# A nanobody against the NifU C-terminal domain

This site asks a binder to cover a greasy surface while accommodating the polar groups beside it. Its helices present methionines and other nonpolar side chains, an adjoining loop exposes backbone, and aspartates lie at the edge. Excluding water favors nonpolar contact, but covering a polar group without giving it a partner has a cost.

The target is a NIF system FeS cluster assembly NifU C-terminal domain-containing protein from Actinomycetes. All structures and binding verdicts here are computed, and none has been measured.

Target sequence: MSELVDSATVDAALLQFTEMMATDGYVLSWSLSGEAAVVVRIDATADACADCLVPKPVIEAIMASALESTPYSLDHVVLPAGGH

Starting nanobody: QVQLQESGGGLVQPGGSLRLSCIASGRTEKIHFEGWFRQVPGKERTFVSGIMFRNDFWYYVNSVKGRFTISRDRAKNTVYLQMNSLKPEDTAVYYCAAFLGFMDDMYWGQGTQVTVSS

Predicted starting complex, target first:
């Protein structure tokens, strides 16, 4: 079996949080930083609720836990830098 | 500006249950997120479960999913962690933590010891 990026598996693992973030005006995306290490990026839209974002360590714990059922692990989370 | 008081810890046999409580006082209307962390001696505090107050979304780390349930009584400013099917690896000091906003304003309780042993 080849080790290919299975974006559907990562997307499914993060779906609940992705939908929750979207409700608050945040867009979640991800990319690989290594063989199986995932960087999660959270960007704010113009409608983002500035006070609705949980602390970075909590986001990272939730993302790492969500990925435990997959071959991937969390590298880190990148938070919004001012409302993209 | 927020004070947190945990209770409900104790000694329990494997397979047993405990219910932790976290009563918040002070500027509780500013709390956006409240959660539970746990710490084993010599290790960092790790997130266990939390709740976002805006929409009551619940979060759990995988190791406690299906065994722990977080809930909230808004009238009493209290968040509960129902811990079922406890295992020795759940032994830790459990801390309640509240987050009041985007900036890193975390408030912590004093911690309550949970010990799971036969």
């Amino acid at each position: 079996m080849s080790e290919l990026v299975d974006s559907a598996t990562v997307d499914a693992a993060l779906l609940q949080f992705t939908e929750m973030m979207a409700t608050d005006g945040y867009v979640l995306s991800w990319s690989l930083s290594g063989e199986a290490a995932v960087v999660v990026r959270i960007d704010a839209t113009a409608d983002a609720c500035a006070d609705c974002l949980v602390p970075k360590p909590v986001i990272e714990a939730i993302m790492a836990s969500a990925l435990e059922s997959t071959p991937y692990s969390l590298d880190h989370v990148v938070l919004p830098a001012g409302g993209h | 500006q927020v004070q947190l008081q945990e209770s409900g810890g104790g000694l329990v046999q494997p397979g047993g249950s405990l219910r932790l409580s976290c009563i918040a006082s002070g500027r509780t209307e500013k709390i956006h997120f409240e959660g539970w962390f746990r710490q084993v001696p010599g290790k960092e505090r790790t997130f266990v479960s939390g709740i976002m107050f805006r929409n009551d979304f619940w979060y759990y780390v995988n190791s406690v999913k299906g065994r722990f349930t977080i809930s909230r009584d808004r009238a009493k400013n209290t968040v509960y962690l129902q811990m079922n099917s406890l295992k020795p690896e759940d032994t830790a000091v459990y801390y309640c933590a509240a987050f009041l906003g985007f900036m890193d304003d975390m408030y912590w309780g004093q911690g309550t010891q949970v010990t799971v042993s036969s």

Residues are numbered sequentially along each chain, without an antibody numbering scheme. Every change is made to the binder, and each step is compared with the baseline, the best design so far.

At the start, binder F47 and Y59 cover the target's helices, while F33, M52 and F99 meet its V54–V58 stretch. Binder R54 forms a salt bridge with target D24.

## Beside the aspartates

The first step, N55R+G101R, is predicted to be tolerated. In CDR2, N55 only grazes target D24, whereas arginine forms a salt bridge with it and reaches T23. In CDR3, R101 trades glycine's faint contact with target L53 for contact with D51. Exposed charge pairs compete with water, which may explain why nothing is gained. The baseline stays.

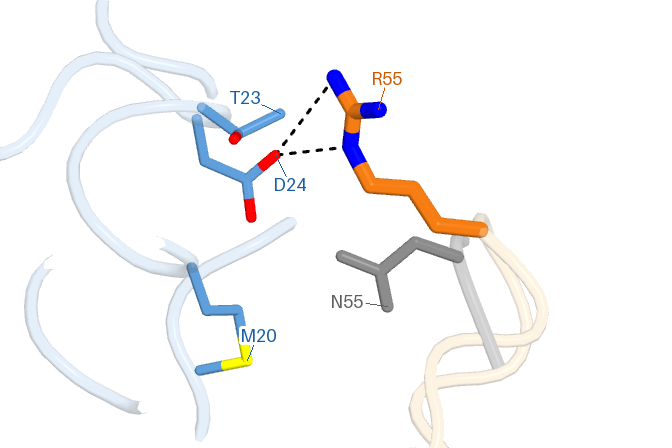
N55R near target M20, T23 and D24, with the old side chain gray, the new one orange and target residues blue. The close-ups each come from a single predicted structure, whose polar contacts are dashed; some don't hold up in repeat predictions, and the text doesn't count them.

F57V+G101F leaves predicted binding about where it was. Shrinking F57 in CDR2 gives up most of its contact with target M20, while F101 reaches target D51. The effects may be small or may cancel, and neither change is kept.

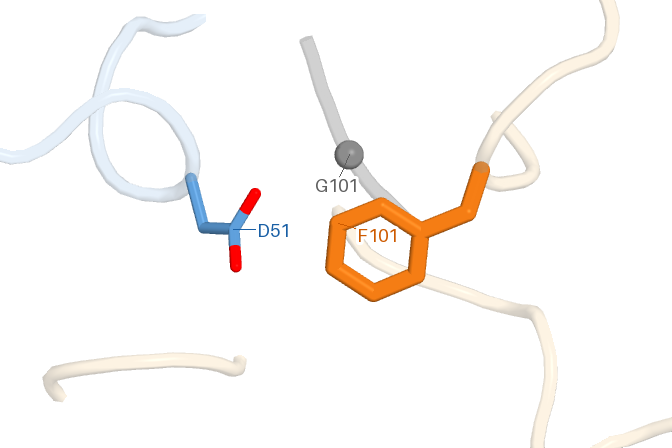
G101F beside target D51.

## CDR1 and CDR3 over the target loop

H32D+M106E is predicted to be damaging. In the baseline, H32 in CDR1 lies against target D51, and M106 in CDR3 against P55. The variant cannot be placed reliably, so its contacts are unknown. Plausibly, one new carboxylate is repelled by D51 and the other suits a proline ring poorly.

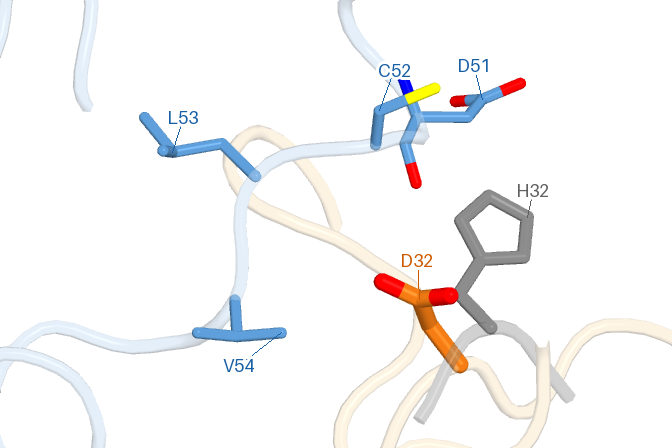
H32D with target D51, C52, L53 and V54.

With R54S+F99W, the model sees no real difference in binding. Serine in CDR2 loses the salt bridge to target D24 and hardly reaches C52. Tryptophan keeps F99's contacts with target V54 and P55 and adds L53, so a gain may be offsetting a loss. The starting design remains the baseline.

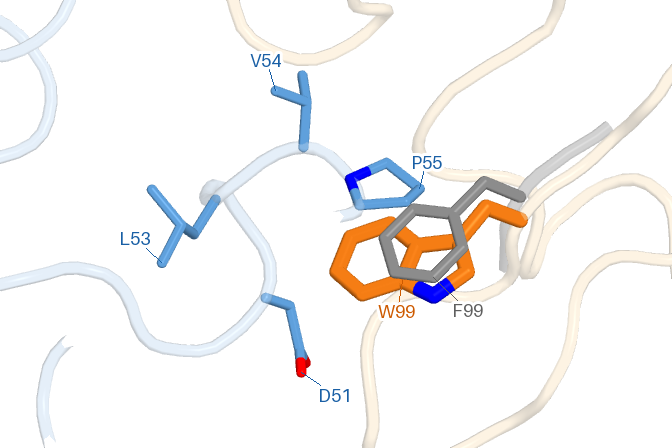
F99W with target D51, L53, V54 and P55.

F33R+F102L is less likely to bind, by the model. Binder F33 had rested on target V58, and F102 on A50 and L53. No dependable arrangement emerges for the variant, although a charge facing valine is a reasonable suspect.

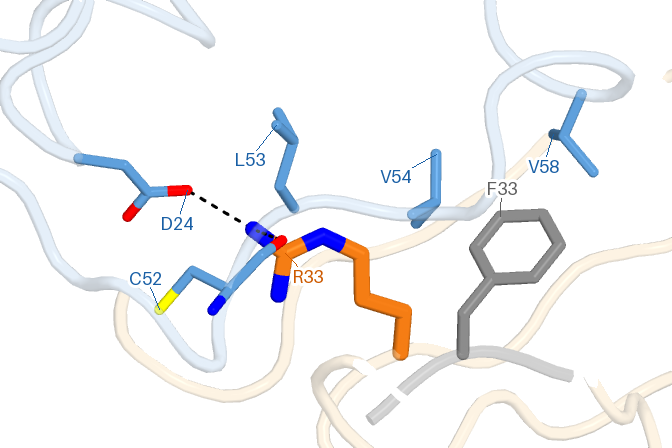
F33R with target D24, C52, L53, V54 and V58.

F33Y+F99L is predicted to destabilize the complex severely. It adds a hydroxyl to the ring that meets target V58 and removes the ring that covers V54 and P55. The model settles on no binding mode, so the cause remains uncertain.

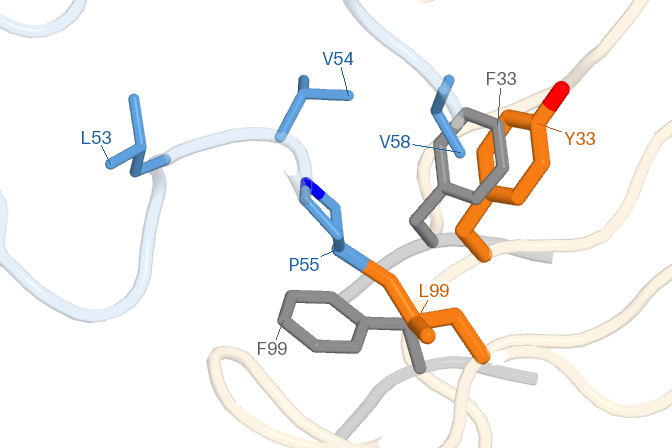
F99L and F33Y with target L53, V54, P55 and V58.

R54F+M106R is predicted to diminish binding. Phenylalanine cannot replace the salt bridge to target D24, and arginine brings charge to where methionine met P55. Placement is again unreliable. Since losing that bridge was tolerated in R54S+F99W, ring bulk or the charge at 106 may matter more.

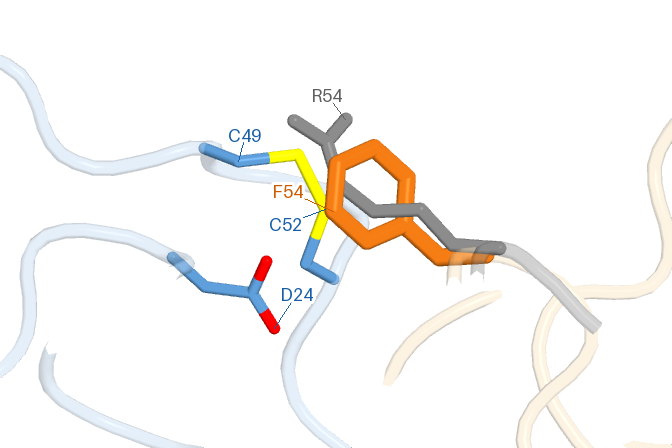
R54F, laid onto the earlier design's pose, with target D24, C49 and C52.

## CDR2 and the loop backbone

M52Q+R54K is predicted to boost binding greatly. M52 offered only nonpolar contact with target V54. Glutamine keeps that contact, adds C52 and hydrogen-bonds to the backbone of D51 and C52. Lysine stays against target C52 but forms its salt bridge with D51 instead of D24, and the nanobody settles into a different position.

An amide suits exposed backbone because it can both donate and accept hydrogen bonds, though the credit belongs to the pair. Both changes enter the baseline, in which binder N55 now hydrogen-bonds to target D24 and binder K65 to target Q16.

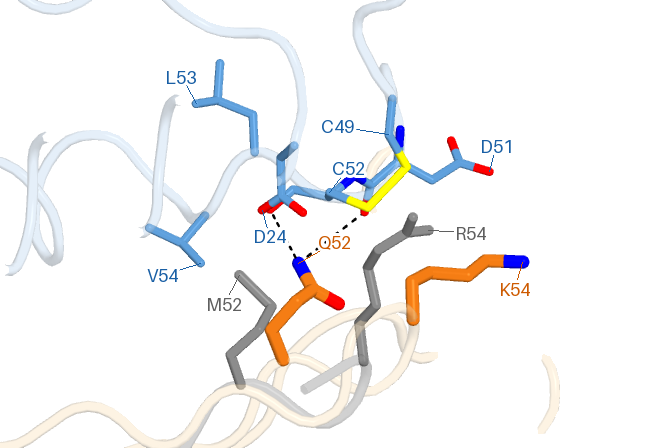
M52Q and R54K with target D24, C49, D51, C52, L53 and V54.

On this baseline, N55R+G101R is predicted to be damaging. R55 replaces the hydrogen bond to target D24 with a salt bridge and still touches C52. R101 pairs with target D51, where glycine had no lasting contact, and binder H32 gains hydrogen bonds to the loop backbone. These additions do not explain the decline, but they show that a pair tolerated in one setting can be costly in another.

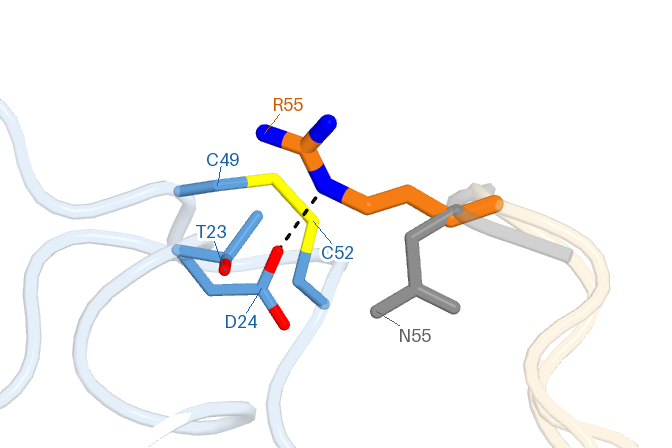
N55R with target T23, D24, C49 and C52.

## The aromatic rings and their neighbors

F33L+F57V makes the nanobody much less likely to bind, by the model. F33 now spans target V54, P55 and V58, but leucine reaches only V54. Valine at 57 keeps target M20 and loses T23, and the bond from binder K65 to target Q16 disappears. The smaller side chains probably leave too much nonpolar surface uncovered.

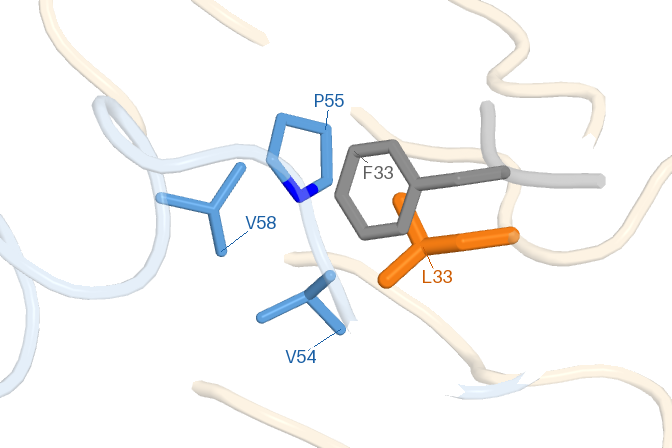
F33L with target V54, P55 and V58.

The model predicts that H32Y+F57T destabilizes the complex. Tyrosine at 32 lies against target P55 instead of D51. Threonine at 57 loses the ring's hold on target M20 and T23, and the Q16 bond again goes. This is consistent with a need for bulk at 57 in this arrangement, though neither change is tested alone.

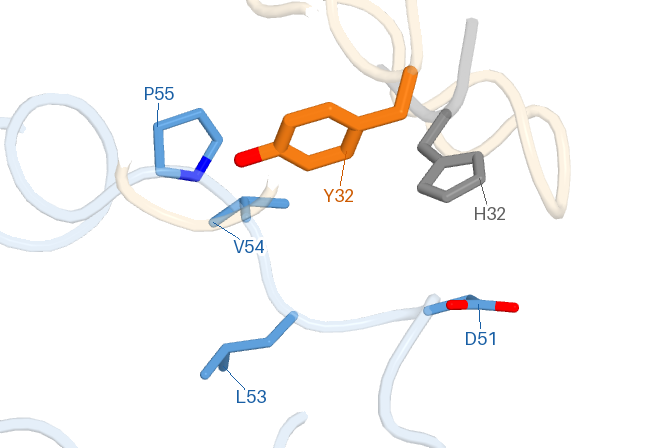
H32Y with target D51, L53, V54 and P55.

Q52A+N55L is predicted to diminish binding sharply. Alanine cannot make glutamine's bonds to the target backbone and only brushes V54, while leucine meets target D24 without a hydrogen bond. The nanobody moves, and binder F57, Y59 and K65 lose contact with target T23, V54 and Q16, respectively. A new bond from binder H32 to the D51 backbone apparently cannot compensate.

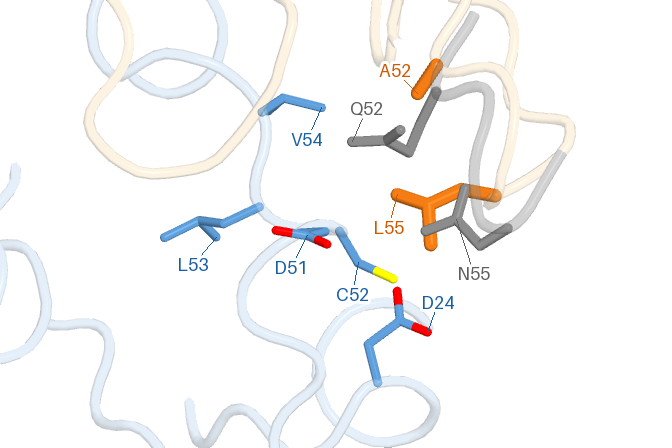
N55L and Q52A with target D24, D51, C52, L53 and V54.

Y59T+F99R is less likely to bind, by the model. Y59 in CDR2 stretches across target F17, M20, V54 and I62, of which threonine retains only I62. R99 keeps target P55 and bonds to the L53 backbone, and binder F102 gains L53, G82 and G83, but the contacts with T23 and Q16 are lost. Uncovering the hydrophobic patch probably outweighs the gains.

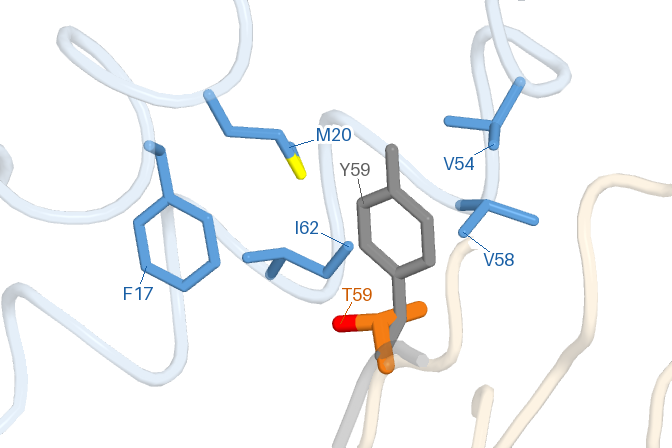
Y59T with target F17, M20, V54, V58 and I62.

Q52L+K54S is predicted to be highly damaging. Leucine still touches target C52 and V54 but offers no hydrogen bonds. Serine loses the salt bridge to target D51 and scarcely reaches C52, and the nanobody is repositioned. Nonpolar contact alone seems a poor substitute for this polar pair.

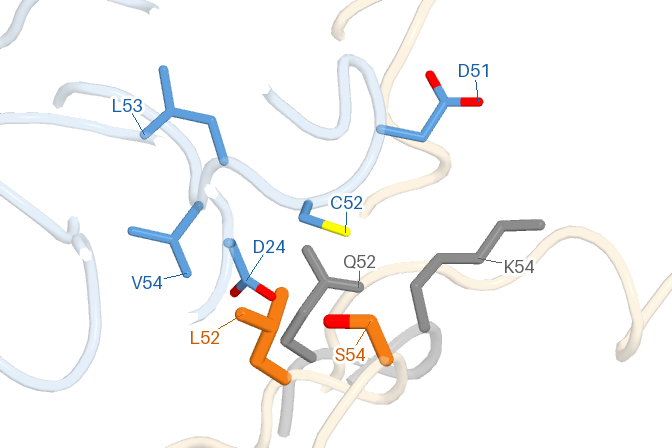
Q52L and K54S with target D24, D51, C52, L53 and V54.

## From the proline to the target's C-terminus

Applied to the current baseline, F33Y+F99L is predicted to diminish binding. Y33 still covers target V54, P55 and V58, and L99 still meets P55. Elsewhere, binder F102 gains target L53, while binder V61 loses target S65 and the Q16 bond breaks. Contacts at the changed positions do not explain the result.

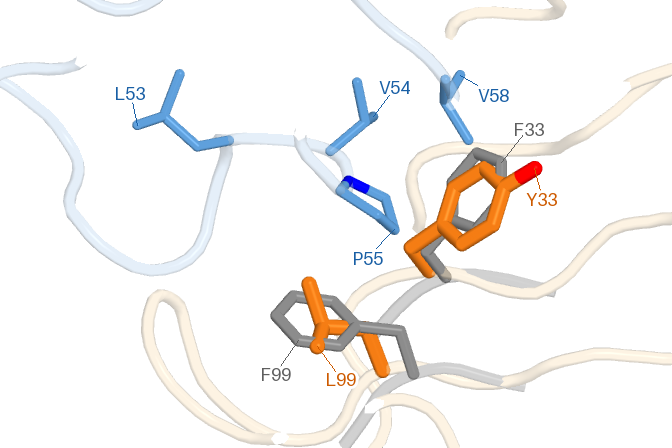
F33Y and F99L with target L53, V54, P55 and V58.

F99W+F102G is predicted to be advantageous. In this baseline F99 reaches only target P55, whereas the larger indole covers L53, V54 and P55. F102 had no persistent partner, and glycine just skims target H84. Binder Q52 gains a hydrogen bond to the L53 backbone. The Q16 bond is lost here too, so it appears dispensable.

Wider coverage by tryptophan is a plausible cause, and removing F102 may give it room. Both changes join the baseline.

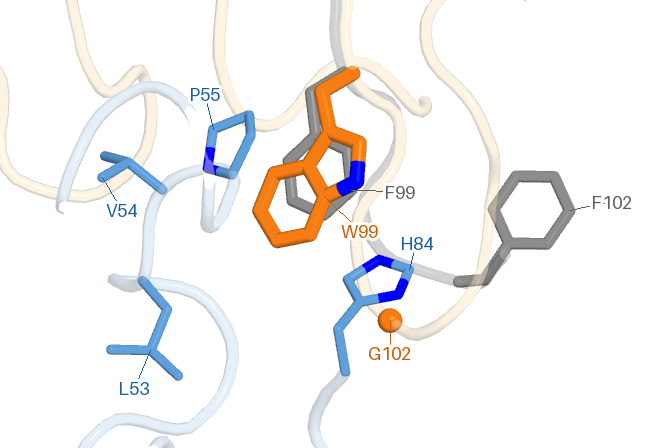
F99W and F102G with target L53, V54, P55 and H84.

K54S+M103T is predicted to destabilize the complex strongly. K54 now lies along target C49, D51 and C52, while serine makes only slight contact with C52. Threonine in CDR3 gives up M103's contact with target H84. Binder Q52 loses its bonds to the D51 and L53 backbone and N55 leaves C52, although H32 gains a bond to the D51 backbone. Lysine may help hold its neighbors in place, but M103T could share the blame.

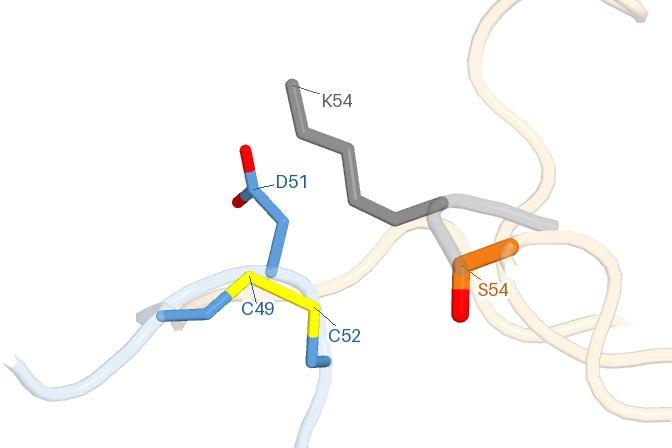
K54S with target C49, D51 and C52.

## The interface as a whole

The best design carries M52Q+R54K+F99W+F102G. It is predicted to bind far better than the starting nanobody, and its interface is modelled with confidence.

Final nanobody: QVQLQESGGGLVQPGGSLRLSCIASGRTEKIHFEGWFRQVPGKERTFVSGIQFKNDFWYYVNSVKGRFTISRDRAKNTVYLQMNSLKPEDTAVYYCAAWLGGMDDMYWGQGTQVTVSS

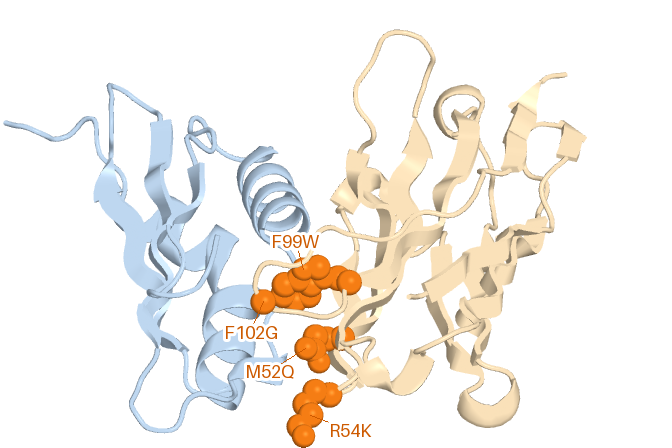
The final complex, with the target pale blue, the binder pale orange and side chains that differ from the start as orange spheres.

The predictions favor a polar CDR2 surrounded by aromatic rings. Binder position 52 wants an amide that bonds to the backbone of target D51, C52 and L53, supported by a long lysine at 54 and an asparagine at 55 facing target D24. Among the binder's rings, F33 and W99 cover the target's L53–V58 stretch, F57 meets M20 and T23, and Y59 spans the patch around F17 and I62. Framework F47, V61 and N62 also contact the target's helix from V58 to S65, but are untested.

Because every change comes in a pair, these preferences are inferences. In the final arrangement, the predictions argue against shrinking the rings at 33, 57, 59 and 99, removing the amide at 52 or shortening the lysine at 54. They also discourage charge at 33 or 106 and acid at 32, and they give no reward for adding arginines at 55 and 101 to pair with the target's aspartates.